Engineer: The starting design is a 63-residue minibinder with this sequence: MSKENLEKAKKLIKEIDEDYKKSPKTPEAYNKQKLKYLFVLIWFEDEGSKEAVEYVKKKFFKN

Its target is an RNA polymerase sigma factor from Bacillota, or possibly one domain of it: MKSKLDHYFIQFVTENKEDFYRLAYSYVKNSEDALDIVQDSIKKAILAKDSIRDAQSVKSWFYRIVVNTSLDFLRKKKKVTFVDEETLDYYSSGKEDVYKHLDLEKSLEELPVKYRSVIILRFFEDLKIEEVAEVLGEKESTVKTRLYRALDMLRIKLQ

A model of the two together, with the target as the first chain:
Amino acid sequence: MKSKLDHYFIQFVTENKEDFYRLAYSYVKNSEDALDIVQDSIKKAILAKDSIRDAQSVKSWFYRIVVNTSLDFLRKKKKVTFVDEETLDYYSSGKEDVYKHLDLEKSLEELPVKYRSVIILRFFEDLKIEEVAEVLGEKESTVKTRLYRALDMLRIKLQ
Amino acid sequence: MSKENLEKAKKLIKEIDEDYKKSPKTPEAYNKQKLKYLFVLIWFEDEGSKEAVEYVKKKFFKN
Repeated sequence: MKSKLDHYFIQFVTENKEDFYRLAYSYVKNSEDALDIVQDSIKKAILAKDSIRDAQSVKSWFYRIVVNTSLDFLRKKKKVTFVDEETLDYYSSGKEDVYKHLDLEKSLEELPVKYRSVIILRFFEDLKIEEVAEVLGEKESTVKTRLYRALDMLRIKLQ
Repeated sequence: MSKENLEKAKKLIKEIDEDYKKSPKTPEAYNKQKLKYLFVLIWFEDEGSKEAVEYVKKKFFKN
């Protein structure tokens, strides 16, 4: 019984490793940090895999571990780093398209993390609203409200 | 809500897709593509162009 779930878990992680890496990258925007997060998430998942009840919950469970690990990383990085990221953006080539892409990316990063997470999960990961709710441990109504507010915040910031 | 806005959206999406097709298949390139789609979505929502918005949403969501 346990060894069948263990094999399914290992296979799921192996087959979706690139999806985990992409998800972590969406939060931290750095290849090396995203790799560290994936490694940490796999360690956490191995230690907690006995709590898995069935194969259908494994996807949401893994997404939740990766999201939480990514959020923890962001909290630690913010406390340690006082680097002026805006200075780096200031030296860009000056193309209007570059400024537009830079403004949206900056606006997304400036969102409170709960709004940024619903954008990442719904729009970048293409998770259905119910899946987003399961990953975040929130009601579907809360996810819908946050999504509308996040889009509205982005709209205002781009004016 | 003009035919013009829908054609603009189609052109922008086509350019985004072609750029991604030529790029390395890294998380950076994937996220850049998704951000560009989000740009286009927000712009046409702000313009009130329902047909353009629905076209862009089809590119975001496979399901």

How does the binder sit?

Analyst: Every structure and binding effect here comes from computation, with no measurement behind it. The binder's second helix supplies most of the interface. At one end, its P27, E28, Y30 and N31 meet the target's Y21, R22, Y25 and S26. In the middle, binder K34 and L35 lie against target F124, while binder F39 and I42 reach a group of target leucines. At the far end, binder E45 forms a salt bridge with target R155. Binder L41, F60 and F61 gather around target F123, and the backbone of binder K62 hydrogen-bonds to target D126.

Engineer: Call the best design so far the template, and take every swap to be in the binder. Does K34S bring about stronger binding than the template's?

Analyst: No, predicted binding weakens greatly. The lysine in the second helix rests against target F124, and with serine there the candidate has no reliable placement on the target. Lysine's long carbon chain may cover the aromatic ring in a way that a short, polar serine cannot.

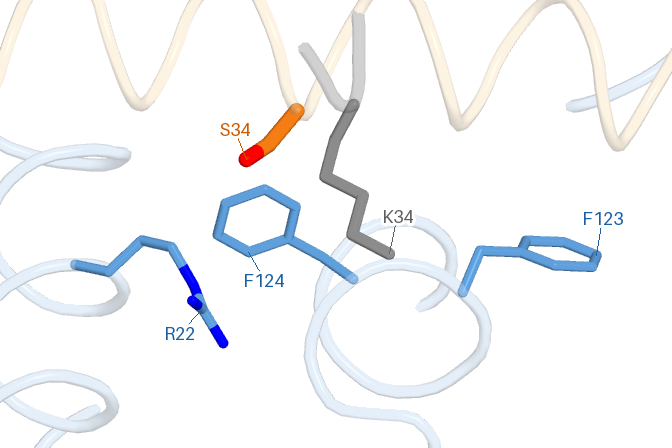
The K34S swap near target R22, F123 and F124, with the old side chain in gray, the new one in orange and target residues in blue. Each close-up shows one of several predicted models, with close polar atoms joined by dashes; the text counts only contacts that most of the models share.

Engineer: Is the L35M candidate a stronger or weaker binder than the template?

Analyst: Neither, it is predicted to be about on par. Leucine touches target L104, E105 and F124, and methionine keeps these while also reaching L108. Either hydrophobic chain seems to serve, and the extra reach brings no clear benefit. The template keeps leucine.

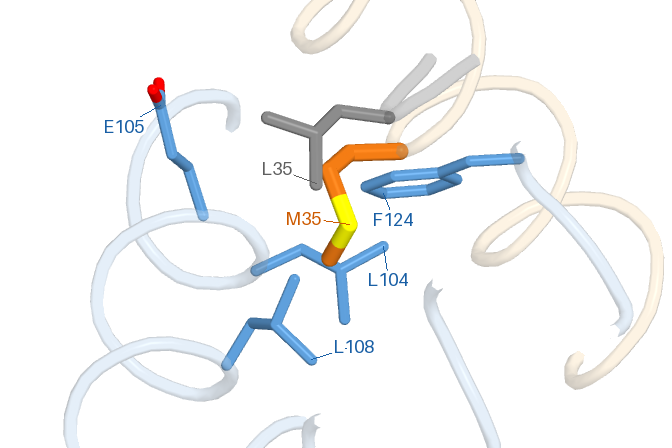
The L35M swap beside target L104, E105, L108 and F124.

Engineer: Does the candidate with N31W and K62I retain less affinity than the template?

Analyst: Yes, it is expected to retain less. Tryptophan trades asparagine's hydrogen bond to target S26 for broad contact with target Y25, S26, K29, E105 and F124. In the binder's tail, position 62 loses its backbone hydrogen bond to target D126 and makes no lasting contact. Binder K34 gains a salt bridge to that aspartate, and binder L38 meets target F124. The loosened tail or the bulky tryptophan could outweigh these gains, but their effects can't be separated. Neither swap stays.

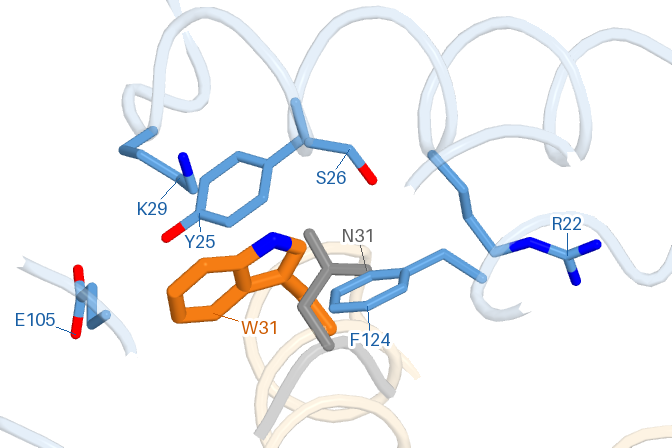
The N31W swap with target R22, Y25, S26, K29, E105 and F124.

Engineer: True or false: compared with the template, N31Y changes binding very little.

Analyst: False; predicted binding improves. Tyrosine also gives up the hydrogen bond and spreads across target Y25, S26, K29, E105 and F124. Nearby, binder L38 takes over from F39 in touching target L104. The ring probably fills space between target helices that asparagine leaves open. Tryptophan reaches the same residues, so that candidate may suffer from its larger ring or from K62I. N31Y joins the template.

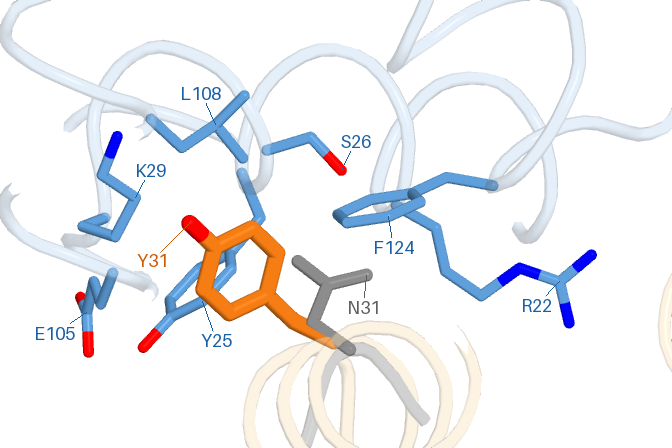
The N31Y swap among target residues including Y25, S26, K29, E105 and F124.

Engineer: Consider Y30I. Does it raise, lower or preserve binding?

Analyst: It lowers predicted binding. Tyrosine leans on target R22 and hydrogen-bonds to the backbone of target F124, whereas isoleucine keeps only the arginine contact. The shorter, branched chain apparently cannot span the two, and a new contact between binder F39 and target L158 does not compensate. The template is unchanged.

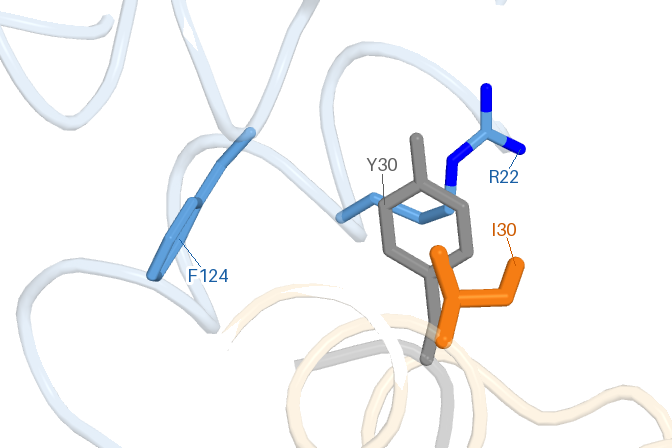
The Y30I swap with target R22 and F124.

Engineer: Does E28N make binding stronger than the template's?

Analyst: No, modelled binding weakens. Near the start of the second helix, asparagine keeps glutamate's contact with target Y25 and adds a hydrogen bond to it. Binder K32 gains a salt bridge with target E105, while binder N63 loses touch with target K128. These contacts don't readily explain the decline. Glutamate stays.

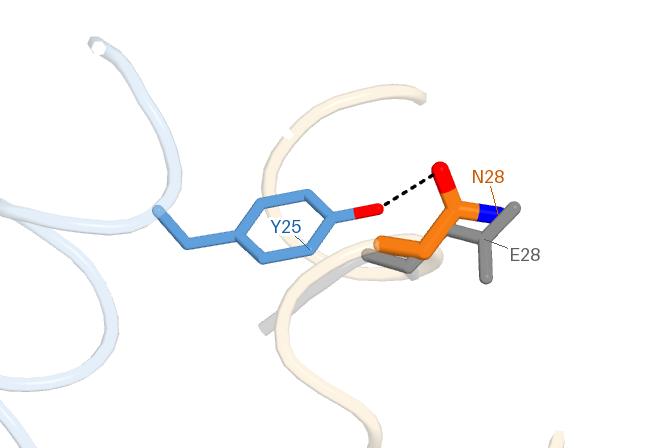
The E28N swap next to target Y25.

Engineer: With Y30W and F39H together, is the candidate a stronger or weaker binder than the template?

Analyst: Stronger, by prediction. Tryptophan loses tyrosine's hydrogen bond but lies against both target R22 and F124. Binder F39, which in the template touches target Y99 and K100, gives way to a histidine against target L104. Binder L38 also gains contact with target F124. The broad indole ring may be a good bridge between arginine and phenylalanine, but neither swap can be credited alone. Both enter the template.

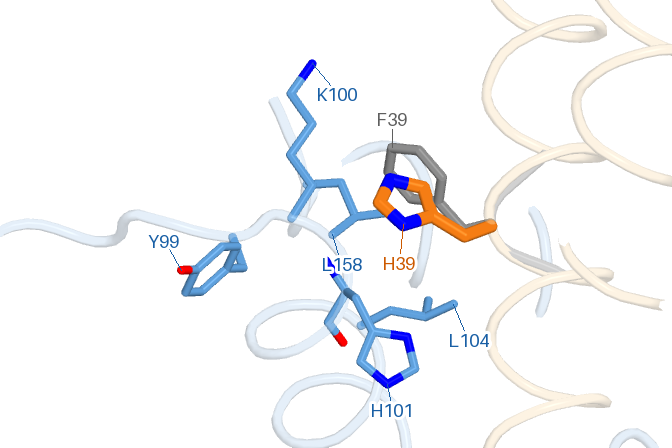
The F39H swap with target Y99, K100, H101, L104 and L158.

Engineer: Does the candidate carrying Y31F and L35G hold less affinity than the template?

Analyst: Yes, its computed affinity is lower. Phenylalanine keeps tyrosine's partners and adds target L108. Leucine covers target H101, L104, E105 and F124, but glycine only grazes L104 and F124. Among other shifts, binder L38 moves from target F124 to I119. Glycine is the likelier cause, since it removes hydrophobic bulk and tends to destabilize helices, though tyrosine's lost hydroxyl could also matter. Both swaps are dropped.

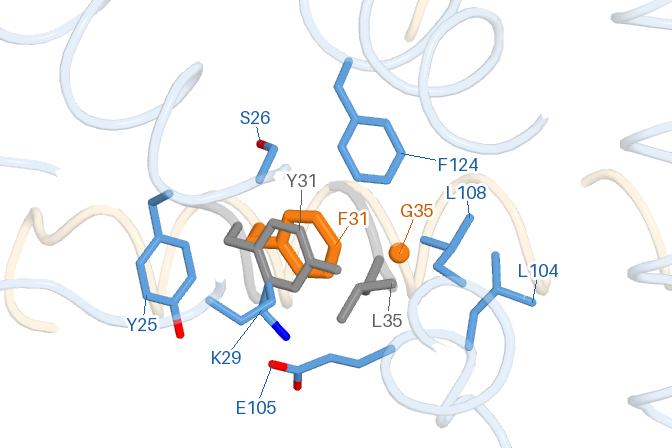
The Y31F and L35G swaps with target Y25, S26, K29, L104, E105, L108 and F124.

Engineer: True or false: K58E makes very little difference to the template's binding.

Analyst: True, as modelled. Neither lysine nor glutamate at this third-helix position keeps in contact with the target, which probably explains why reversing the charge is tolerated. The template retains lysine.

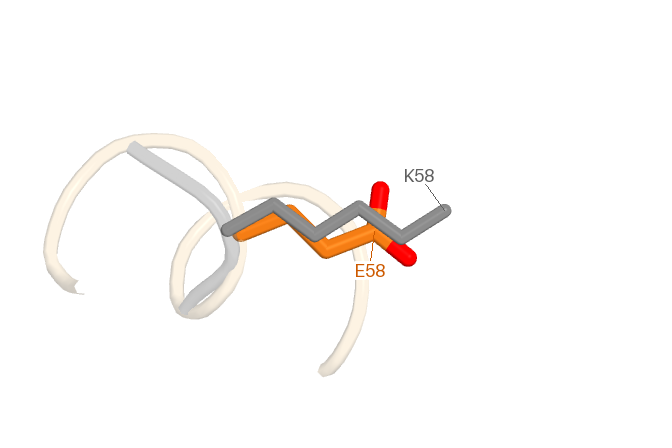
The K58E swap, with no target residue close enough to be drawn.

Engineer: Consider W30E with N63K. Does the pair raise, lower or preserve binding?

Analyst: It lowers predicted binding sharply. Glutamate forms a salt bridge with target R22 but gives up target F124. At the binder's end, lysine still touches target D126 but loses asparagine's hydrogen bond to that residue's backbone and its contact with target K128. Binder K62 loses its hydrogen bond too, although binder F61 now reaches target D126. A charge pair seems a poor return for an aromatic contact and the tail's hydrogen bonds, and either loss could dominate. The template stands.

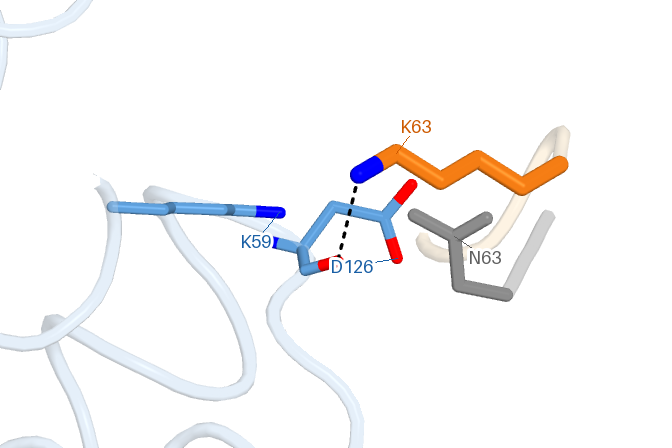
The N63K swap near target K59 and D126, with the old binder laid onto the new pose.

Engineer: Do Y31I and F60Y bring about stronger binding than the template's?

Analyst: No, binding is expected to be far weaker. Isoleucine keeps most of tyrosine's partners but misses target E105, and binder L38 comes away from target F124. In the third helix, the new Y60 stays against target F123 and hydrogen-bonds to its backbone. Binder E28 also gains a hydrogen bond to target Y25, and binder W30 reaches target E125. Losing the flat ring at 31 or burying a hydroxyl at 60 could be costly, but the contacts don't account for so large a drop. Neither swap is kept.

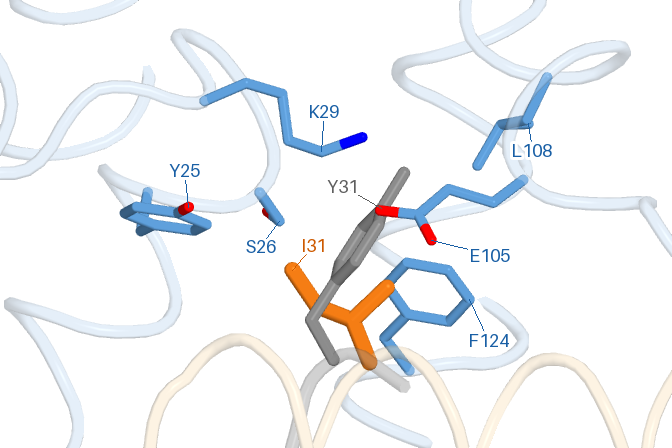
The Y31I swap with target Y25, S26, K29, E105, L108 and F124.

Engineer: Is the L38E candidate a stronger or weaker binder than the template?

Analyst: Much weaker, in the prediction. Leucine sits midway along the second helix against target L104 and F124, and with glutamate no dependable bound arrangement emerges. The likely cause is the cost of taking a charge out of water and into a hydrophobic patch. Leucine remains.

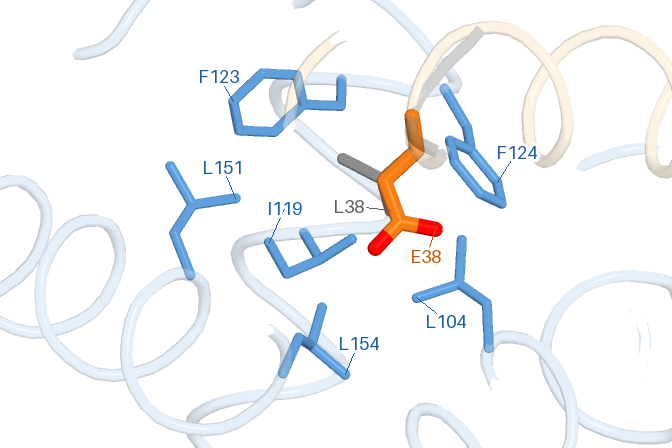
The L38E candidate laid onto the template's pose, with target L104, I119, F123, F124, L151 and L154.

Engineer: Does the W43D candidate retain less affinity than the template?

Analyst: No, its predicted affinity is about the same. Although position 43 is on the second helix, neither residue there engages the target consistently. A new charge on this helix seems acceptable when it lies outside the contact face. The swap is not carried forward.

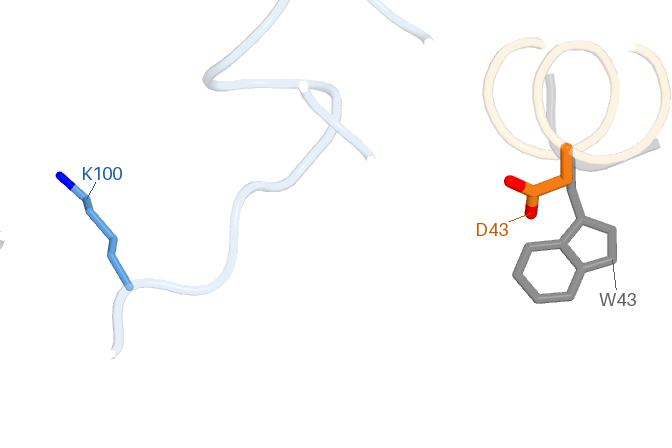
The W43D swap near target K100.

Engineer: True or false: E28Y together with K34F changes the template's binding very little.

Analyst: False; computed binding deteriorates severely. In the template, binder E28 touches target Y25 and binder K34 touches target F124. With both made aromatic, the complex is too uncertain for new contacts to be read. The rings may crowd the interface, or the lost charges may matter. Both original residues stay.

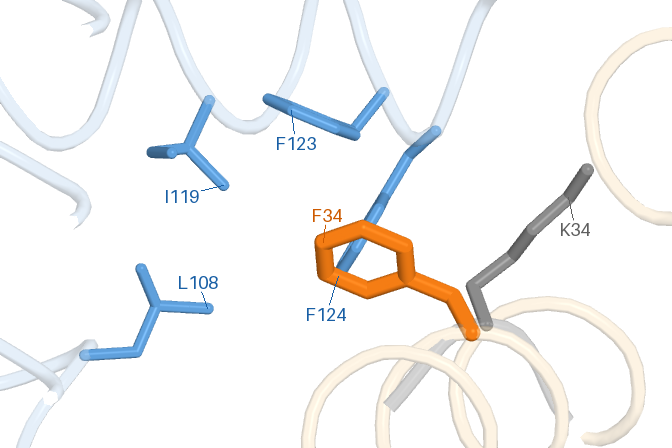
The K34F swap with target L108, I119, F123 and F124, the candidate laid onto the template's pose.

Engineer: Consider K14D. Does it raise, lower or preserve binding?

Analyst: It roughly preserves predicted binding. This first-helix position makes no sustained contact with the target before or after, so the interface probably feels little of the change. The template keeps K14.

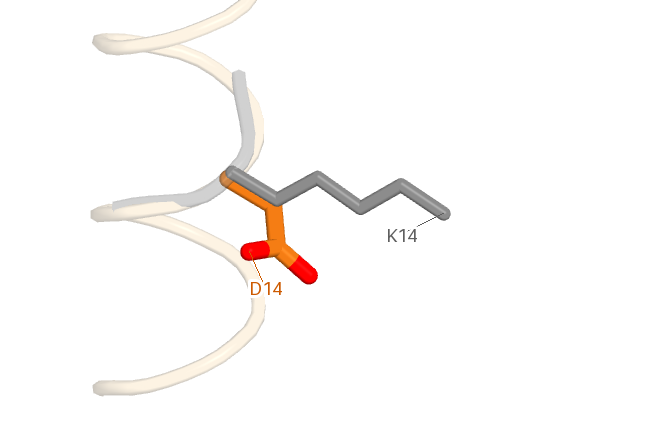
The K14D swap, with no target residue near enough to appear.

Engineer: Do K34M and L35S give stronger binding than the template's?

Analyst: No, modelled binding weakens. Methionine maintains lysine's contact with target F124, but serine keeps only target E105, losing H101, L104 and F124. Binder K32 gains a salt bridge to target E105 and binder H39 reaches target L102 and L158, while binder N63 leaves target K128. As with glycine, lost hydrophobic bulk at 35 is a plausible cause, though both cases involve a second swap. Neither change is adopted.

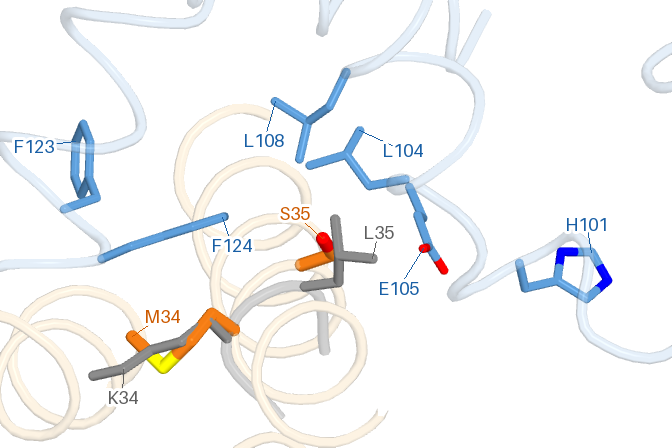
The L35S and K34M swaps with target H101, L104, E105, L108, F123 and F124.

Engineer: Which design comes out best overall?

Analyst: The one carrying Y30W, N31Y and F39H, which is predicted to bind far better than the start and has a confidently modelled interface. Its sequence is: MSKENLEKAKKLIKEIDEDYKKSPKTPEAWYKQKLKYLHVLIWFEDEGSKEAVEYVKKKFFKN

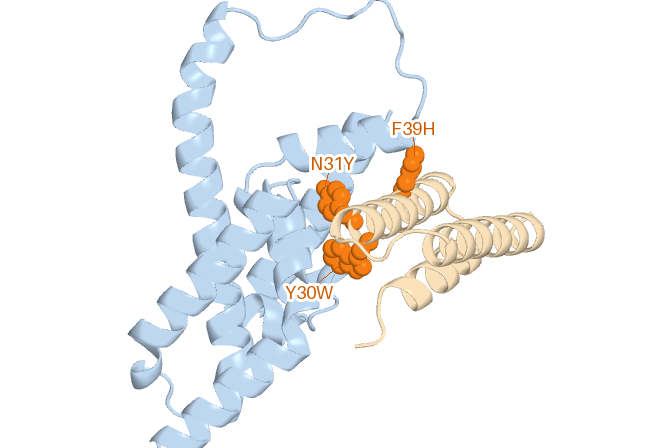
The whole final complex, with the target in pale blue, the binder in pale orange and the side chains changed by Y30W, N31Y and F39H as orange spheres.

Engineer: So what does this target want from a binder?

Analyst: The predictions favor a helix that surrounds target F124 and covers nearby L104. That means aromatic rings at binder positions 30 and 31, with tryptophan spanning target R22 and F124, and tyrosine reaching from target Y25 to E105. They also favor the long lysine at binder 34, leucine or methionine at 35, leucine at 38 and glutamate at 28. Histidine at 39 belongs to the best design, though its share can't be separated from tryptophan's. Around this center, binder L41, F60 and F61 give target F123 hydrophobic partners, binder I42 meets target L154, R155 and L158, and the tail hydrogen-bonds to target D126.

The predictions argue against a negative charge at binder 38, serine at 34 and losing the ring at 30. Paired swaps also caution against losing the ring at 31, shrinking 35 or disturbing the tail. Acidic swaps at 14, 43 and 58 matter little. Overall, the predictions favor keeping the target's hydrophobic patch well covered over adding a hydrogen bond or salt bridge at its edge.